The surface that the binder covers on this target, a PTS EIIB type-3 domain-containing protein from Thermoactinomycetaceae, is a patch of loops and neighbouring helix residues that mixes nonpolar side chains with polar groups. The binder, a 90-residue minibinder, lays two helices across it. Nothing here is measured in an assay: the structures and all effects on binding are a model's predictions.

Target sequence: MNHTIRLLVICSWGATSSVLCQKINEAASQKGMALTAKAVGVKDWREHLESADLVMIEPQISHLRNEIEPVAKAHRKPFAQVDPVAFATMNGDQLLKQAASLLSTPRSLHRTE

Starting binder: SREVEEAKEIIKGTADFLREMGKVVLEELAAGADKGDLLQMVAYLHMLLEDFYNKLRAEFGDEPEVMKQLEDVYKELLAMFAELRRKIRQ

At the start, binder helix 1 runs from target W13 and H63 past Q60 to P84 and V85. Helix 2 lies against target W13, T16 and the stretch from F87 to M90. Each variant is made from, and compared with, the best design so far.

What does E59D, a shorter acid in helix 2, do to the starting design?

Prediction: Binding is about the same. Binder E59 only grazes target W13 and K43, while the aspartate forms a hydrogen bond to W13. That bond brings no evident benefit, and E59 stays.

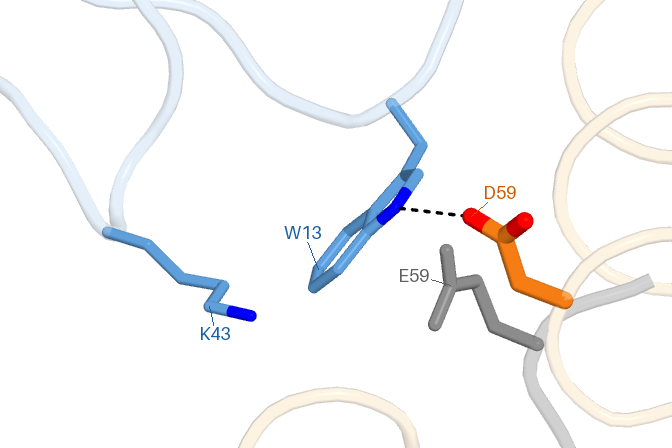
E59D beside target W13 and K43, with the old side chain gray, the new one orange and the target's residues blue. Here and below, any dashes link polar atoms that lie close in one sampled model; the text counts only contacts that most of the models share.

How does F17Y+K55G fare, adding a hydroxyl in helix 1 and removing a side chain in helix 2?

Prediction: This variant is predicted to bind far more tightly. Binder Y17 keeps the ring's packing against target P59, Q60, P84 and F87, and adds hydrogen bonds to the backbone of P84 and A88. Binder G55 trades the lysine's packing against target W13 for a backbone hydrogen bond to it. Either swap could account for the gain, and both are carried forward.

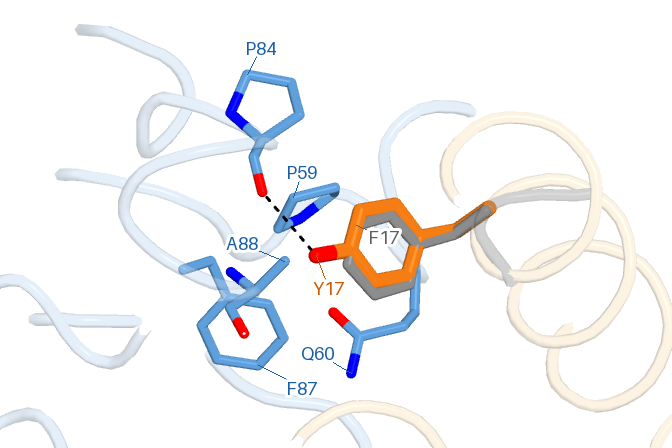
F17Y among target P59, Q60, P84, F87 and A88.

What follows from M41D+Y44F, which introduces an acid and removes a hydroxyl in helix 2?

Prediction: Predicted binding is much weaker. Binder M41 rests against target A88 and T89, whereas D41 hardly reaches T89. The binder's ring at 44 keeps target A88 and M90 but exchanges T89 for T16. Replacing methionine's nonpolar contact with a charge may be costly, though the swaps are not tested separately. Neither is kept.

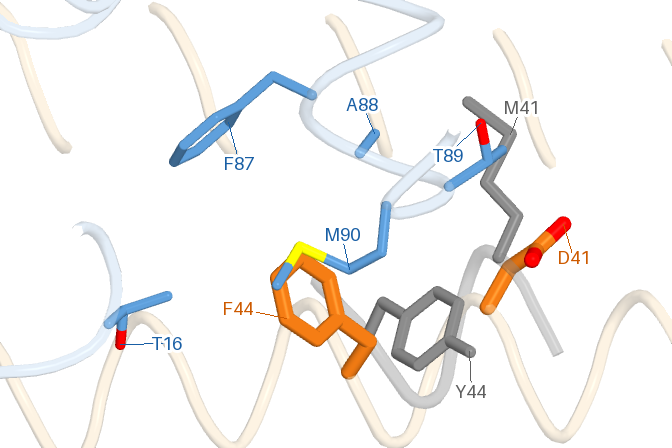
M41D+Y44F with target T16, F87, A88, T89 and M90.

What if D51H puts a histidine ring in place of an acid in helix 2?

Prediction: The swap is predicted to weaken binding. Binder D51 sits against target G14, A15 and T16 and hydrogen-bonds to the backbone of the last two; histidine retains only packing against T16. A carboxylate suits the exposed backbone NH groups at the start of a helix, which probably explains the preference. D51 stays.

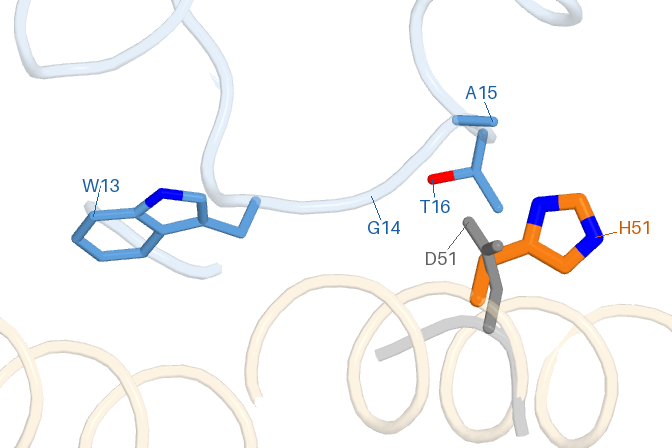
D51H beside target W13, G14, A15 and T16.

How does the design respond to G13L, which adds a branched side chain to helix 1?

Prediction: It is far less likely to bind, by the model. Binder G13 just brushes target Q60, while leucine lies against target H63. The added contact does not explain the loss; perhaps the bulk keeps the helix from settling close to the target. Glycine is retained.

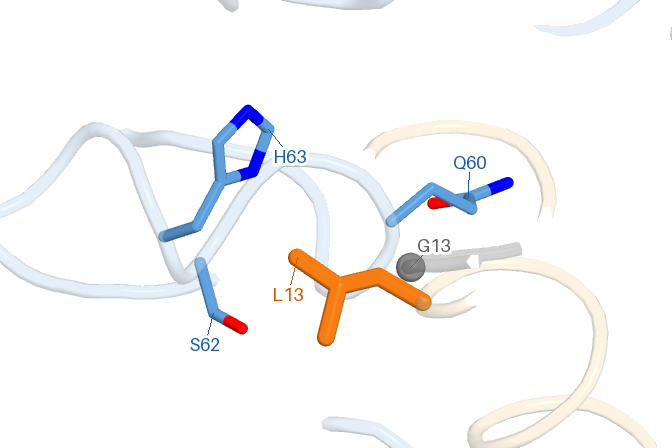
G13L near target Q60, S62 and H63.

What comes of Y44E, exchanging an aromatic ring for an acid in helix 2?

Prediction: The variant is a poorer predicted binder. Binder Y44 covers target A88, T89 and M90, but glutamate makes only glancing contact with A88 and M90. It seems to give up packing without supplying anything in return, and the swap is dropped.

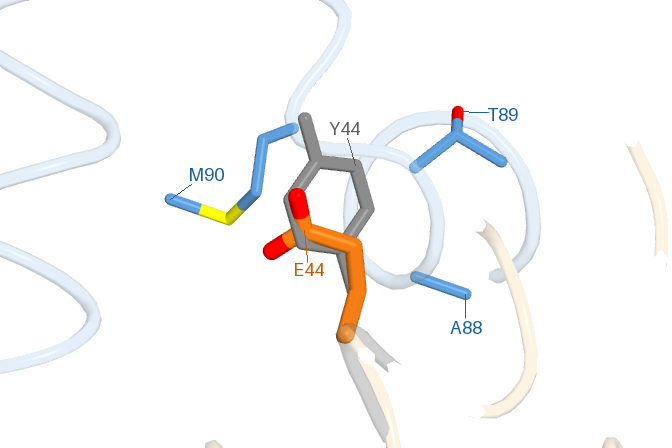
Y44E beside target A88, T89 and M90.

And the opposite kind of exchange, E59W, farther along helix 2?

Prediction: Predicted binding is weaker. In the best design so far, binder E59 rests against target W13, and tryptophan does likewise. The contacts leave the loss unexplained, although removing a negative charge near target K43 could matter.

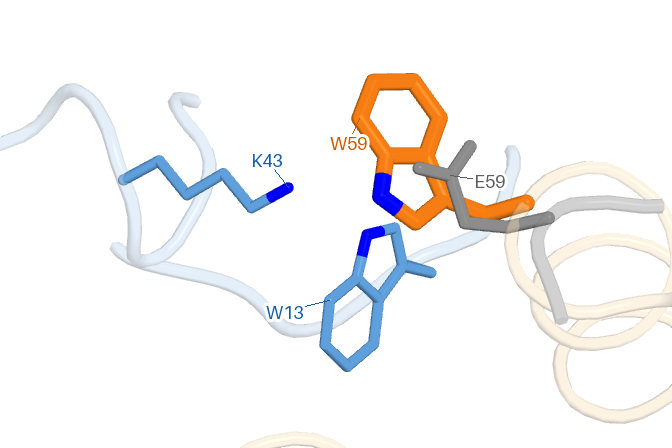
E59W with target W13 and K43.

What does reversing the charge at that position with E59K do?

Prediction: This variant is predicted to bind more weakly. Lysine preserves the contact with target W13 but brings a positive charge close to target K43. Repulsion is a plausible cause, and a preference for an acid would fit the aspartate and tryptophan results too. The binder keeps E59.

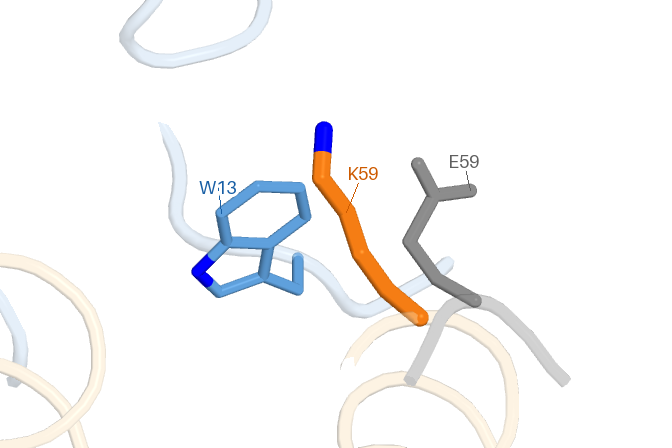
E59K beside target W13.

How does another charge reversal, E28R in helix 1, turn out?

Prediction: It is predicted to strengthen binding. Binder E28 has no consistent contact with the target, and arginine only skims target V85. So slight a contact hardly explains the gain, which might instead reflect the altered charge at the rim of the interface. E28R joins the best design so far.

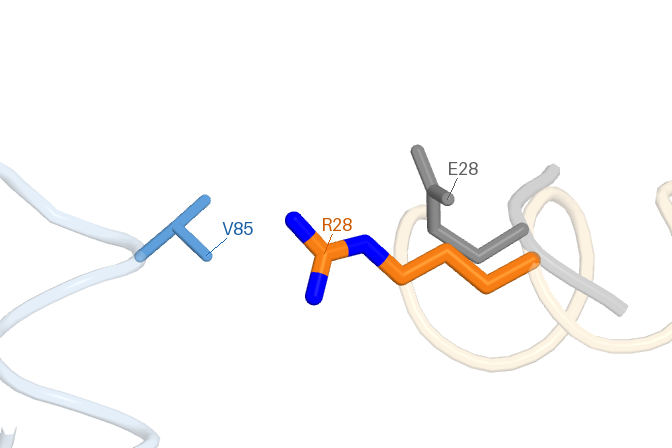
E28R near target V85.

Does E9H, near the beginning of helix 1, make a difference?

Prediction: Predicted binding is essentially unchanged. Glutamate and histidine both lean against target H63, suggesting that this contact does not depend on a negative charge. The binder retains E9.

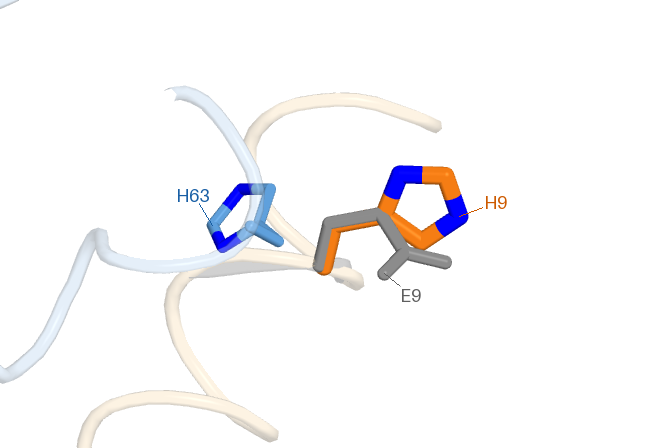
E9H beside target H63.

What happens when E6Q turns a nearby helix 1 acid into an amide?

Prediction: The variant is about as likely to bind, by the model. Binder E6 lightly touches target H63 and L64, and glutamine is similarly tenuous against target V42. One marginal contact replaces another, and the swap is not kept.

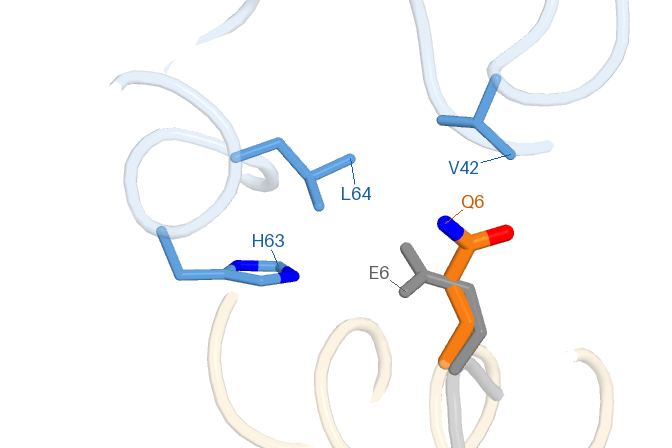
E6Q with target V42, H63 and L64.

What about L48Y, placing a larger, hydroxyl-bearing side chain in the middle of helix 2?

Prediction: Modelled binding stays about level. Binder L48 lies against target F87. Tyrosine keeps that contact, adds packing against target T16 and Q60, and hydrogen-bonds to S12 and Q60. Polar groups must shed water to pair up, which may cancel the benefit. L48 remains.

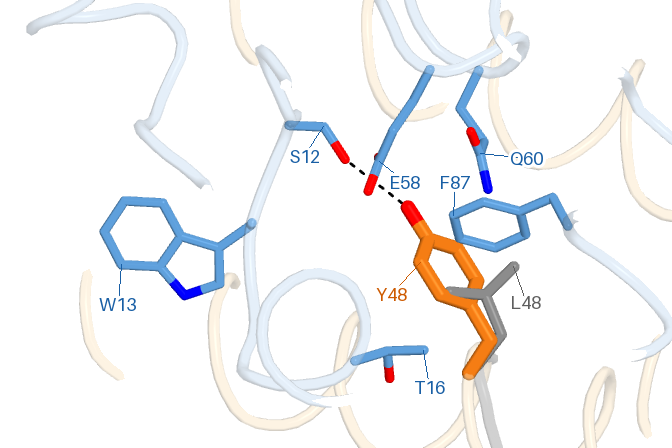
L48Y among target S12, W13, T16, E58, Q60 and F87.

How does helix 1 fare with two new arginines, E6R+M21R?

Prediction: The result is a far poorer predicted binder. Beforehand, binder M21 nestles against target P84, V85 and A88, while binder E6 is peripheral. Afterwards the model cannot place the binder reliably, so no new contacts can be read. A charge on that nonpolar patch is a reasonable suspect, but the effect of M21R is not isolated. Both swaps are discarded.

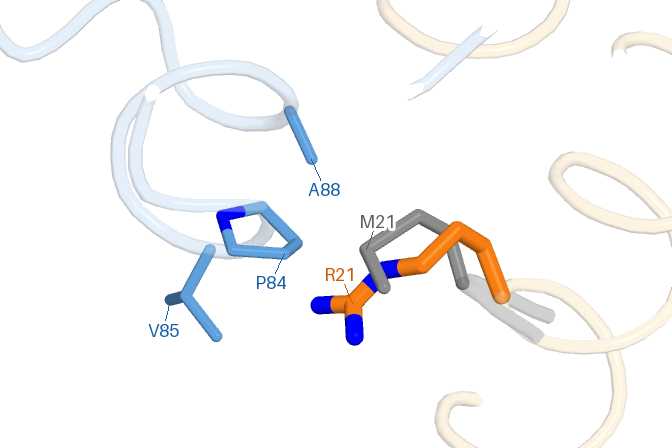
M21R with target P84, V85 and A88.

What does a single arginine in the same helix, E9R, do?

Prediction: Binding is predicted to be much the same. Arginine rests against target H63, as glutamate and histidine do. Binder position 9 appears indifferent to charge, and E9 stays.

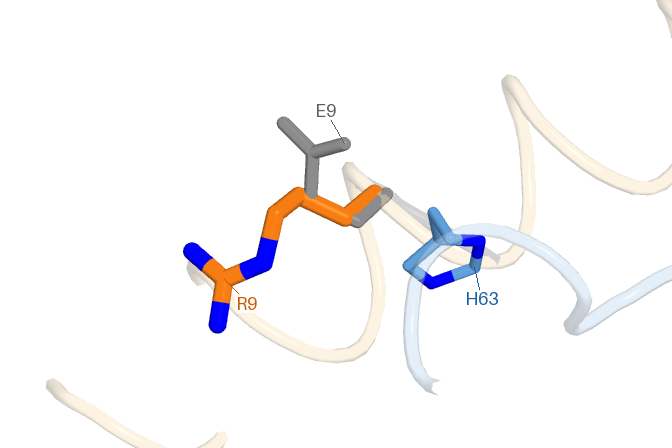
E9R beside target H63.

What is the effect of E6F, an aromatic ring at the edge of the interface?

Prediction: There is little change in predicted binding. Phenylalanine settles against target V42 and L64, where glutamate offers little contact. Elsewhere, binder L48 gains target Q60, while binder I10 loses target V42 and I61. These shifts may offset each other, and the swap is left out.

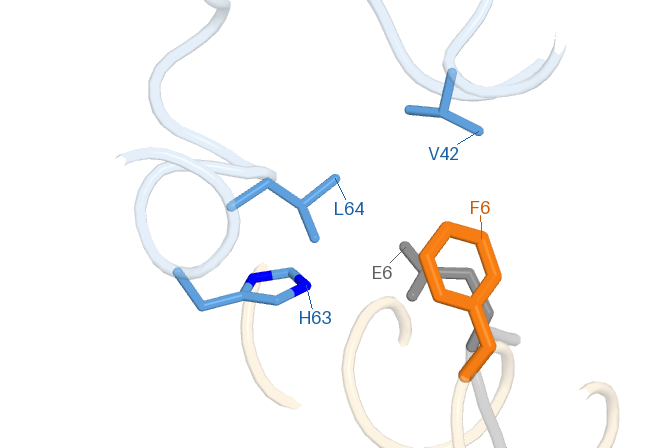
E6F with target V42, H63 and L64.

How does Y44N, a small neutral amide in helix 2, compare with the ring?

Prediction: The variant is predicted to bind more tightly. Asparagine gives up tyrosine's packing against target A88 and T89, keeps M90, and forms a hydrogen bond to the backbone of A88. Unlike glutamate, an amide can donate to a backbone carbonyl, which may be why these two polar replacements differ. Y44N is carried forward.

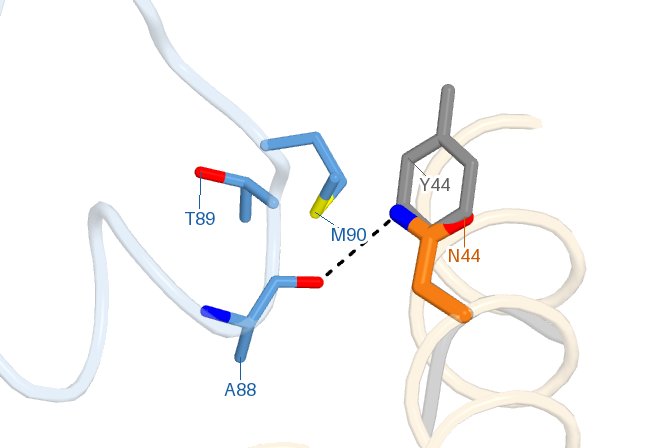
Y44N beside target A88, T89 and M90.

What if T14D brings an acid to the contact face of helix 1?

Prediction: Predicted binding holds roughly steady. Both residues lie against target Q60, and aspartate adds a hydrogen bond to target S12. Binder L48 also gains target M90, but binder E9, I10 and D51 lose packing against target H63, I61 and A15, respectively. The trade appears even, and T14 stays.

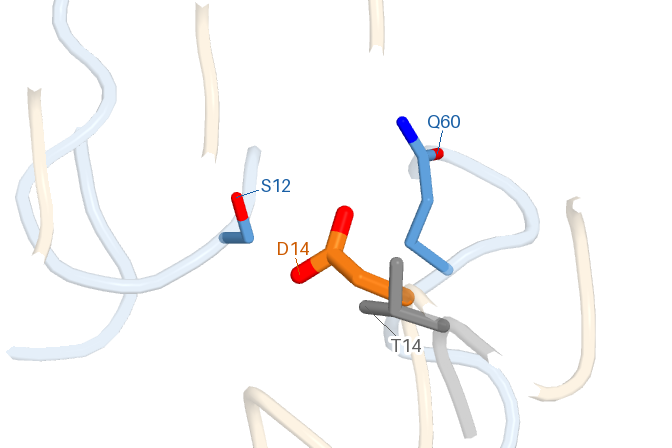
T14D with target S12 and Q60.

What results from L48Q, a polar side chain of similar size in helix 2?

Prediction: It is a comparable predicted binder. Leucine now touches target T16, Q60 and F87. Glutamine still lies against T16 and F87, and hydrogen-bonds to Q60 and the F87 backbone. As with tyrosine here, the new bonds may only repay the cost of burying polar atoms. The binder keeps L48.

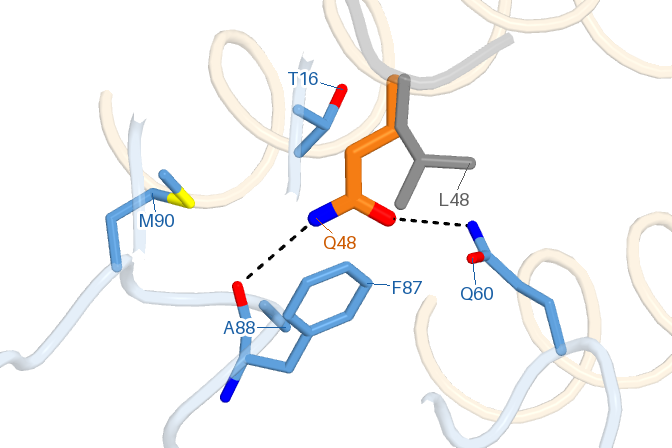
L48Q among target T16, Q60, F87, A88 and M90.

What does F52L, a smaller nonpolar side chain in helix 2, do?

Prediction: Predicted binding is stronger. Binder F52 presses against target S12 and W13, whereas leucine scarcely meets W13. Binder M47 gains contact with target T16, while binder I10 loses target I61 and binder F60 loses target W13. These contacts do not readily explain the gain; a smaller residue may let helix 2 seat more comfortably. The swap is kept.

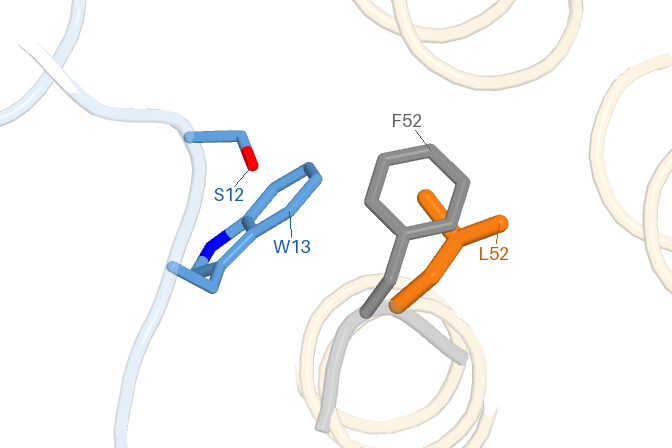
F52L beside target S12 and W13.

The best design overall carries F17Y+E28R+Y44N+F52L+K55G. It is predicted to bind far more tightly than the starting design, and its interface is modelled with confidence.

Final binder: SREVEEAKEIIKGTADYLREMGKVVLERLAAGADKGDLLQMVANLHMLLEDLYNGLRAEFGDEPEVMKQLEDVYKELLAMFAELRRKIRQ

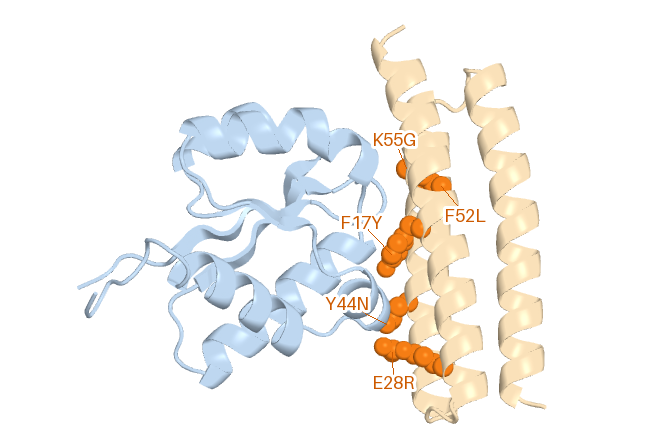
The whole final complex, with the target pale blue, the binder pale orange and the side chains that differ from the start as orange spheres.

Against this target, the predictions favor hydrogen bonds to exposed backbone, surrounded by nonpolar packing. On the binder, that means tyrosine at 17 for the backbone of target P84 and A88, asparagine at 44 for A88, and aspartate at 51 for A15 and T16. Binder methionines at 21 and 41 cover the target patch from P84 to T89, while binder I10 and L56 lie against target W13. The support for Y17, G55 and both methionines comes from paired swaps, so their individual worth is less certain.

Around this core, the model prefers a binder with glycine at 13, arginine at 28, leucine at 52 and an acid at 59, which forms a salt bridge with target K43 in the final complex. Binder positions 6, 9, 14 and 48 accept the single swaps tried without a clear gain, even where hydrogen bonds are added. The predictions argue against bulk at 13, glutamate at 44 and loss of the acid at 51 or 59, and more tentatively against charge at 21 or 41.